Student: The target is MobC, a plasmid mobilization relaxosome protein from Bacteroidales, possibly just one domain of it: MTLTKRISKHGRKPKPEWQRLRNEIKLHLDDGNYAVVKDMAREAGLSLNKFITRAVMGATIRKALTEEEYSMVRSLQGIANNLNQLARCANGMGFDTVASKVDSLLTTTLGLLSKFRM

The starting binder is a nanobody of 117 residues: QVQLVESGGGLVQAGDSLRLSCAASGRTNLNLALGWFRQAPGKERERVASIQVVDGITDYADSVKGRFTISRDNAKRTLYLQMNTLKPEDTAVYYCAANDVSFDYYWGQGTQVTVSS

Computed backbone of the complex, before any changes:
Amino acid sequence: MTLTKRISKHGRKPKPEWQRLRNEIKLHLDDGNYAVVKDMAREAGLSLNKFITRAVMGATIRKALTEEEYSMVRSLQGIANNLNQLARCANGMGFDTVASKVDSLLTTTLGLLSKFRM
Amino acid sequence: QVQLVESGGGLVQAGDSLRLSCAASGRTNLNLALGWFRQAPGKERERVASIQVVDGITDYADSVKGRFTISRDNAKRTLYLQMNTLKPEDTAVYYCAANDVSFDYYWGQGTQVTVSS
């Protein structure tokens, strides 16, 4: 919401102050990437500026894992491999109850790892 | 560790439907996600659809949302891609992929889908 005055009761209203395009960002693209972005904007029926703005505002950028998260992932990967080996052993020996409990733990471990996929 | 074999590709007309299949074998119990990717001539391989193994959460590229559906049959160890309302822009080699606990990707050999106008 802007506190600026309205322009005129007989003319079109100006954009609110917060909607004005005032900020400039300079991008450097190699020739190949520039051609691709220009073609994408043309196919979308947008100016280059509008295309880039819409793409950036809609983009999702994933954060890099912290050191602690990376250590957790490494541990979970080790646990999953060990549980798989135990499940194969239990199945080979006919220990159905043990195999079932190990499979449940493996499923849980896989679920946790799925949240960290790169 | 995981072997993936695609089938179901072919030549179809714009507007037609096609169903791709991917048979999985080997060490499938450590997969985190399964998916379909495609690569058109002269373009980079792009993700089309994916499904998480444990919770079944699906994700689709914007270009195929509402037209393509990923699904799987655990008993048959088979991943499917139902492709409806096909467009010439969907012409590509389609690859089945699996991502395992090591975060490694395993790929099939691909199946060609050609959509003529």

How does it sit?

Tutor: Against a largely helical surface of MobC. All structures and binding outcomes here are computed, not measured, and numbering is sequential along each chain, with no antibody scheme.

In the binder's CDR1, N29 hydrogen-bonds to target N84, L30 rests against A80 and N84, and L32 meets L110 and L113. V54 in CDR2 covers target T107, L110 and G111. In CDR3, V101 touches target L113 and makes a backbone hydrogen bond to Q77, while F103 lies against V73, L113, R117 and M118.

Student: Take the binder mutant L30F+N31I+F103M. L30 and F103 have the contacts you describe, and N31 only grazes target L110. Does this do anything to binding?

Tutor: Yes, it is predicted to weaken it. The mutant has no reliable placement on MobC, so I can't describe new contacts or blame any one mutation. The starting design remains the current lead.

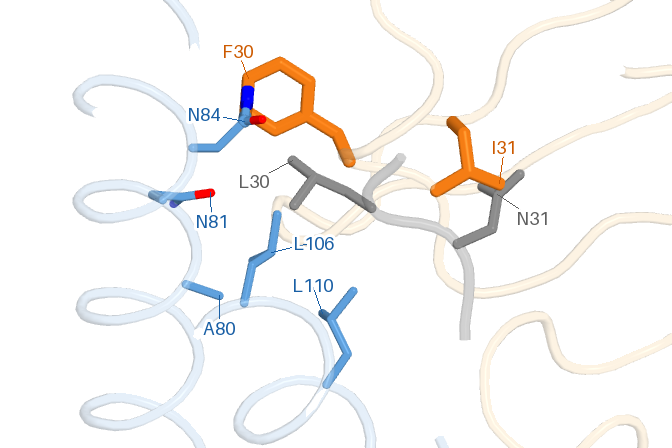
L30F and N31I near target A80, N81, N84, L106 and L110, with old side chains gray, new ones orange and target residues blue. These views use one predicted model apiece and draw its polar contacts as dashes; the text counts only contacts that most of the models share.

Student: N31G alone removes the side chain that brushes target L110. Does it enhance binding?

Tutor: No, predicted binding is reduced, and the placement is uncertain. So faint a contact hardly explains that, though glycine may make CDR1 too flexible.

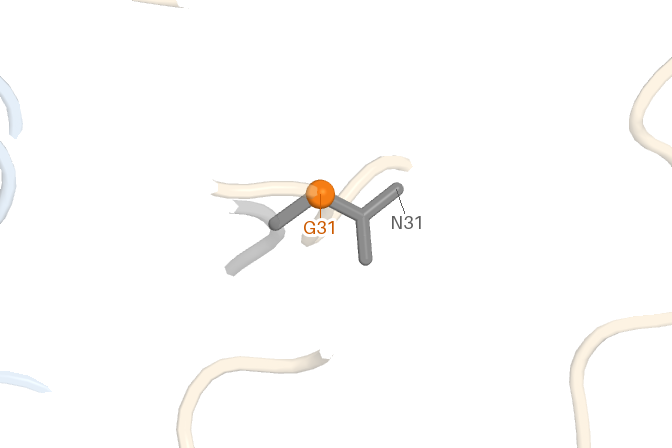
N31G superimposed on the earlier design's pose, with no target residue close enough to draw.

Student: L30W puts a large aromatic where leucine meets target A80 and N84. Tell me plainly whether it helps or harms.

Tutor: It harms predicted binding, and no dependable pose emerges. The indole may be too bulky to lie against that helix.

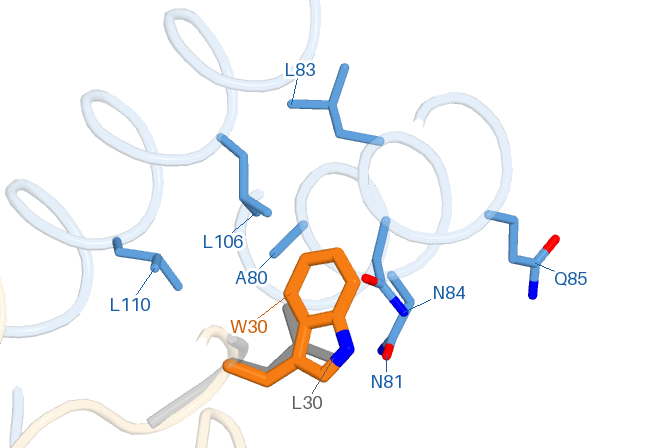
L30W superimposed on the earlier design's pose, near target A80, N81, L83, N84 and L110.

Student: L30D brings a short acid to that same spot on A80 and N84. What do you predict for complex formation?

Tutor: It is predicted to be disfavoured, again without a trustworthy pose. Covering a carboxylate is costly, and together with the tryptophan result this suggests the site suits a medium-sized hydrophobe. L30 stays.

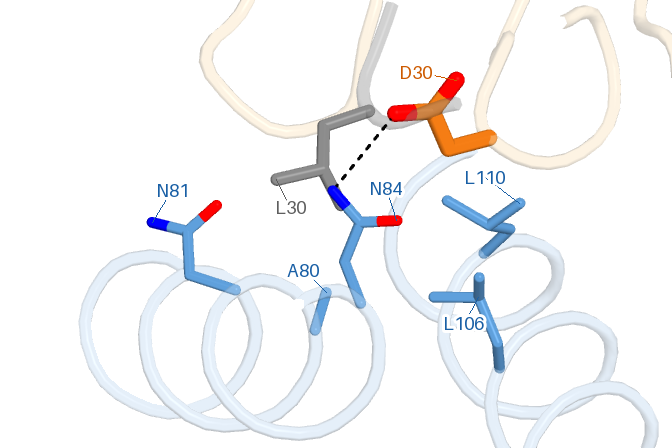
L30D near target A80, N81, N84, L106 and L110.

Student: Consider N29R+N31L+V54S. N29 bonds to target N84, N31 grazes L110, and V54 covers T107, L110 and G111. Does this mutant bind less or more avidly?

Tutor: More avidly, by prediction, so it becomes the current lead. The pose shifts. R29 keeps the N84 hydrogen bond, extends along N84, A87 and L106, and forms a salt bridge with target D103. L31 still only skims L110, and S54 touches just L110. Binder L30 also picks up target N81, and binder N99 reaches R117.

Arginine plausibly fits because its long stem lies on the surface while its tip reaches an acid, but this mutant can't divide the credit among its mutations.

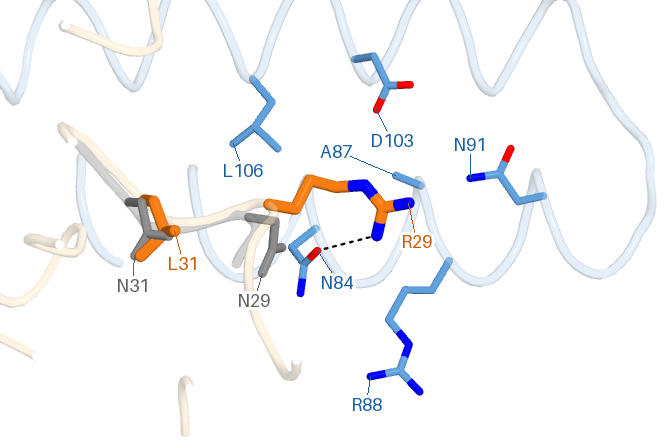
N29R and N31L with the old binder superimposed on the new pose, near target N84, A87, D103 and L106.

Student: Does L31M do anything to binding? The leucine makes only glancing contact with target L110.

Tutor: Yes, it strengthens predicted binding, and the current lead now carries it. M31 hardly meets L110 either, but the pose shifts again and binder Y105 gains a hydrogen bond to target R117. The effect seems indirect, since residue 31's own contacts don't explain it.

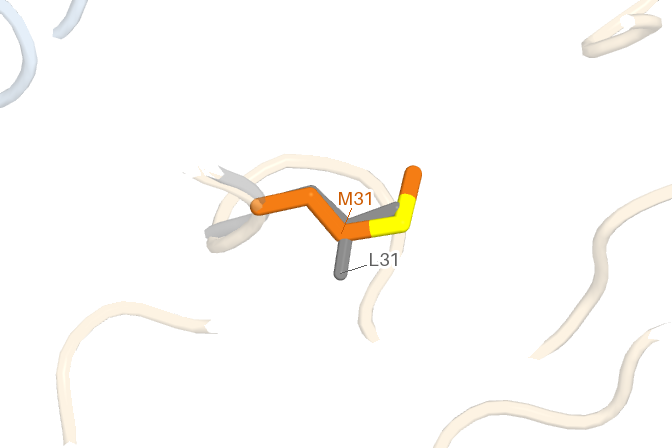
L31M with the old binder superimposed on the new pose, and no target residue close enough to draw.

Student: In CDR3, N99 now leans on target R117 and hydrogen-bonds to it. Does N99E enhance binding?

Tutor: Yes, predicted binding is greatly enhanced, and this becomes the current lead. E99 still lies against R117, a loop residue near the end of the target chain, and now forms a salt bridge with it. Binder Q52 gains a hydrogen bond to R117 as Y105 loses its own. Replacing a neutral amide with a longer, negatively charged side chain probably holds the arginine more firmly, where Q52 can reach it too.

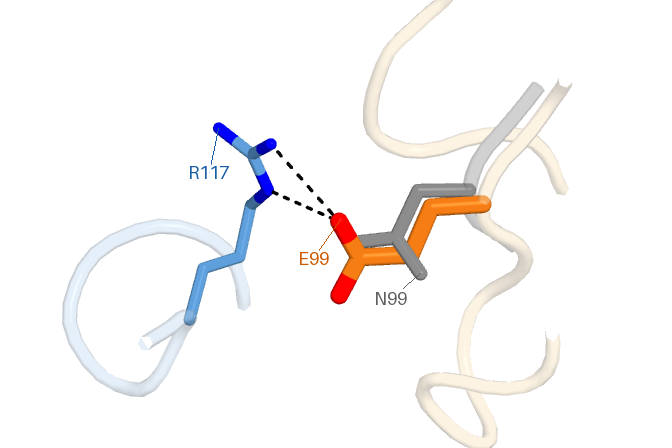
N99E beside target R117.

Student: Binder S102 just brushes target Q77. Does S102T help or harm?

Tutor: Neither, really, in the prediction. Threonine brushes Q77 just as lightly, so its extra methyl seems to find nothing to do. The current lead keeps serine.

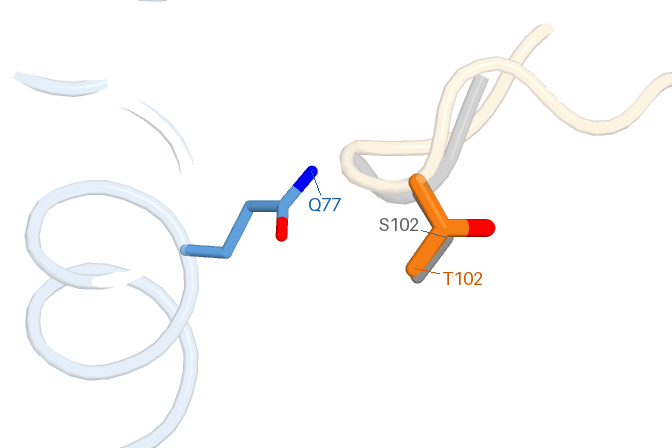
S102T beside target Q77.

Student: S54 rests against target L110. What does S54P mean for complex formation?

Tutor: It is predicted to be disfavoured. Proline touches both L110 and G111, but binder Q52 loses its contact with target S114 and its bond to R117. The ring may push or reshape CDR2 enough to displace Q52.

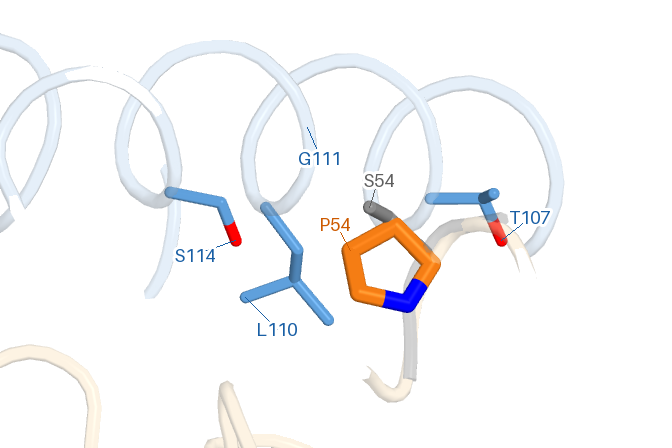
S54P near target T107, L110, G111 and S114.

Student: And S54R, with a long, charged side chain replacing that serine on L110? Less or more avid?

Tutor: Much less avid, as modelled. Arginine meets target T107, T108 and G111 instead of L110. Binder R29 regains a hydrogen bond to N84 that the current lead lacks, but L30 leaves N81, and Q52 again loses S114 and the R117 bond. The bulk probably unsettles the surrounding interface.

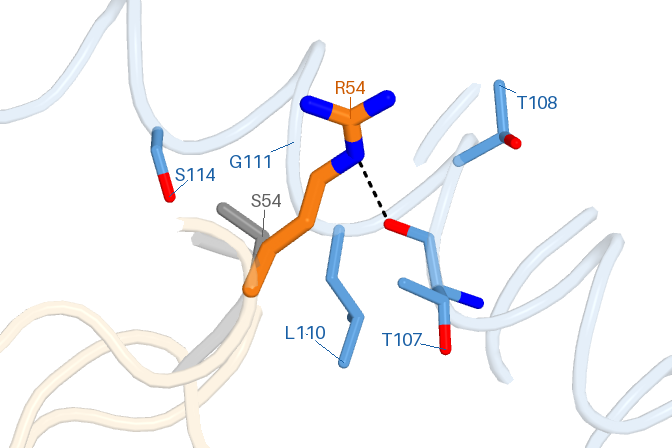
S54R near target T107, T108, L110, G111 and S114.

Student: Take R29F+S102K+F103Y. R29 spans target N84, A87 and L106 and pairs with D103, S102 skims Q77, and F103 now sits against V73, F116 and R117. Does that change binding?

Tutor: Yes, it sharply weakens predicted binding, leaving no credible pose. Phenylalanine cannot form the D103 salt bridge, which may matter, but either of the other mutations could also be responsible.

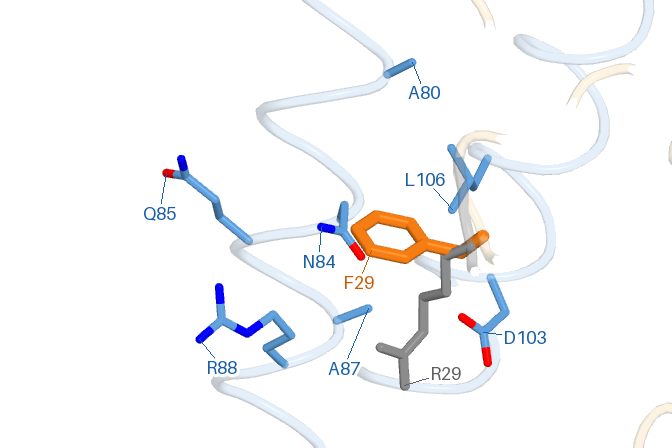
R29F superimposed on the earlier design's pose, near target N84, A87, R88, D103 and L106.

Student: Binder L32 touches target L110, L113 and R117. Does L32V enhance binding?

Tutor: No, it greatly reduces predicted binding. Valine keeps L110 and R117 but no longer reaches L113. Binder F103 gains L113 and gives up V73, and the Q52 bond to R117 disappears. Leucine's extra length apparently fills this hydrophobic patch and keeps its neighbours in position.

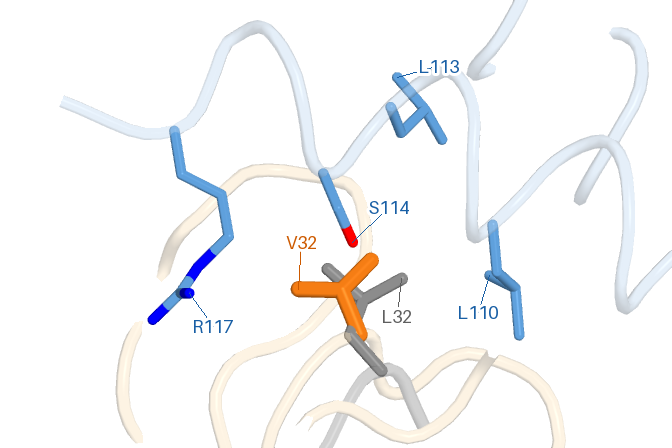
L32V near target L110, L113, S114 and R117.

Student: V101 touches target L113 and bonds to Q77 through its backbone. Plainly, does V101I help or harm?

Tutor: Neither, as predicted binding is about the same. Isoleucine keeps both interactions and adds packing against Q77 and A80, while binder L30 loses N81. The gain and loss may cancel, and a backbone bond needs no particular side chain. V101 stays.

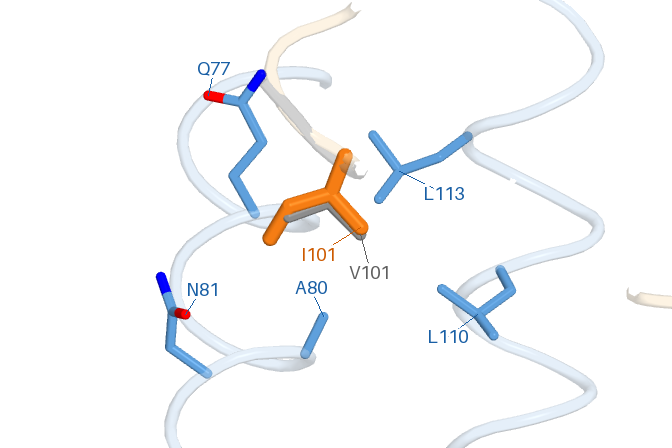
V101I near target Q77, A80, N81, L110 and L113.

Student: Predict the effect of R27H+R29H+S54N on complex formation. R27 only just reaches target N81 and N84, R29 holds the D103 salt bridge and its nearby packing, and S54 meets L110.

Tutor: It is predicted to be strongly disfavoured. Neither histidine keeps a consistent contact with MobC, and N54 touches L110 and G111. Binder L30 trades N81 for L106, and Q52 loses its R117 bond. Histidine is shorter than arginine and mostly neutral, so it likely cannot pair with D103, though the mutations' effects can't be separated.

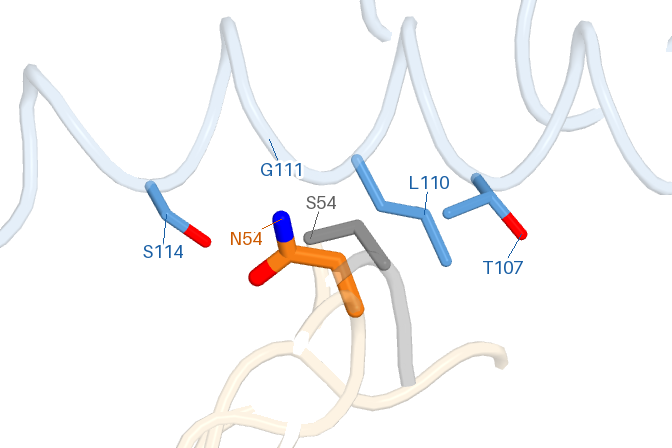
S54N near target T107, L110, G111 and S114.

Student: S54V swaps the serine on target L110 back to the original valine. Does that bind less or more avidly than the current lead?

Tutor: Far less avidly, according to the prediction. Valine recovers T107 and G111 alongside L110, yet Q52 loses S114 and its bond to R117. This isolates serine's value in the current lead. Every larger residue tried here touches G111 and comes with loss of that Q52 bond, which suggests that a small side chain lets CDR2 sit close to the helix.

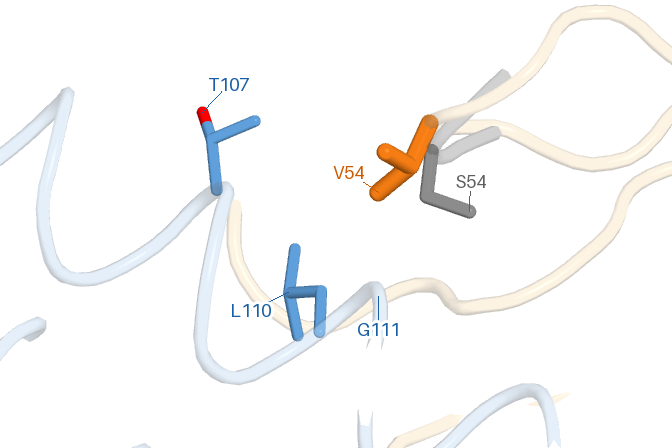
S54V with the old binder superimposed on the new pose, near target T107, L110 and G111.

Student: Binder Y105 now only grazes target R117. Does Y105W do anything at all?

Tutor: Not really, it is predicted to be neutral. Tryptophan's contact with R117 is just as faint, so this seems a peripheral position with room for either ring. Tyrosine stays.

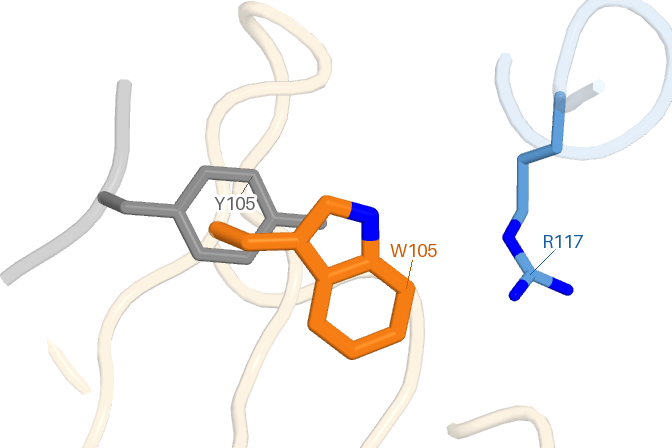
Y105W beside target R117.

Student: Does F103P enhance binding? The phenylalanine lies against target V73, F116 and R117.

Tutor: No, predicted binding falls steeply, and the mutant has no convincing pose. Proline removes the aromatic surface and constrains the CDR3 backbone, and either could be the cause.

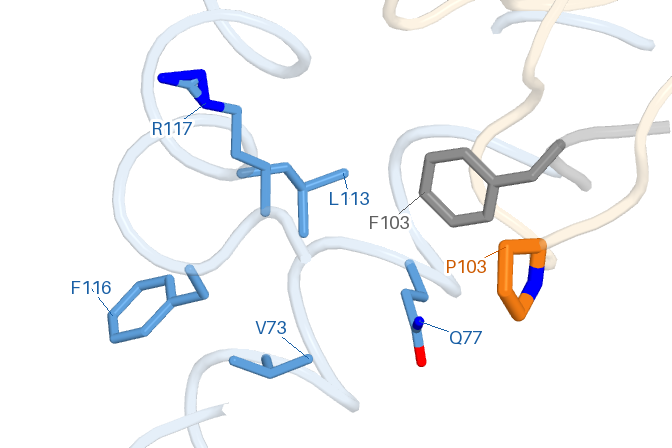
F103P near target V73, Q77, L113, F116 and R117.

Student: F103W offers V73, F116 and R117 a larger aromatic in place of that phenylalanine. Does it help or harm?

Tutor: It harms predicted binding badly. Tryptophan meets the same target residues, so the contacts don't explain the drop. The site may simply fit phenylalanine's shape more closely.

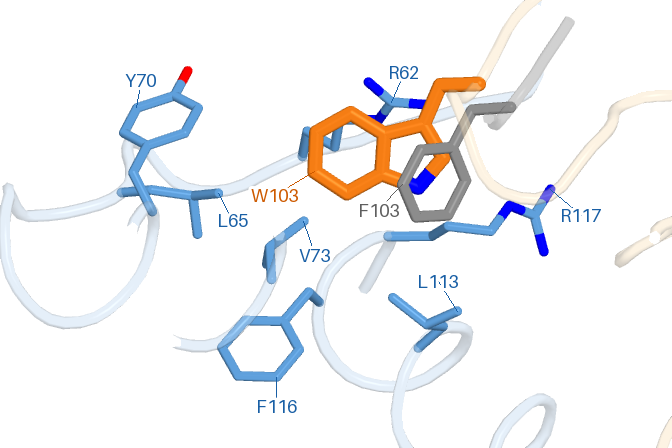
F103W near target Y70, V73, L113, F116 and R117.

Student: Which design comes out best overall?

Tutor: The current lead, which is the starting nanobody with N29R+N31M+V54S+N99E. It is predicted to bind far better than the start, and its interface is modelled with confidence.

Its sequence is: QVQLVESGGGLVQAGDSLRLSCAASGRTRLMLALGWFRQAPGKERERVASIQVSDGITDYADSVKGRFTISRDNAKRTLYLQMNTLKPEDTAVYYCAAEDVSFDYYWGQGTQVTVSS

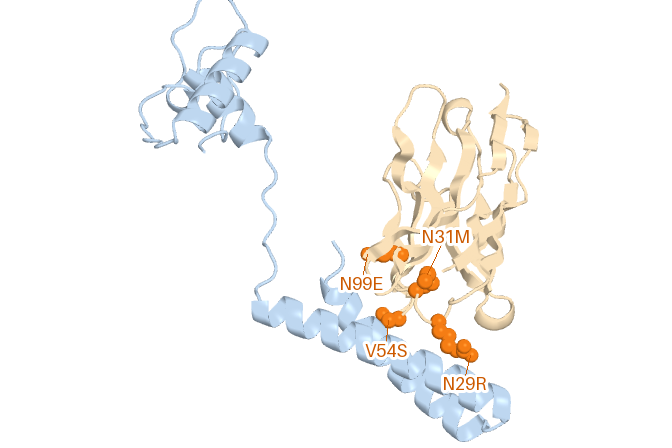
The whole final complex, with the target pale blue, the binder pale orange and side chains that differ from the start as orange spheres.

Student: So what does MobC want from a binder?

Tutor: The predictions favor charged partners on either side of a hydrophobic centre. Binder E99 pairs with target R117, supported by a hydrogen bond from Q52. Binder R29 reaches target D103, though it was never changed alone. Between them, the predictions favor leucine at binder 30 against A80, N81 and N84, and leucine at 32 against L110 and L113. Valine or isoleucine at 101 covers L113 while bonding to Q77 through the backbone, and phenylalanine at 103 fits V73, F116 and R117.

They also favor a small serine at binder 54 and, for less clear reasons, methionine at 31. Positions 102 and 105 tolerate the conservative swaps tried. They disfavor tryptophan or aspartate at 30, glycine at 31, a shorter side chain at 32, larger ones at 54, and proline or tryptophan at 103. Above all, be wary of gaining local contacts at the cost of the arrangement around target R117.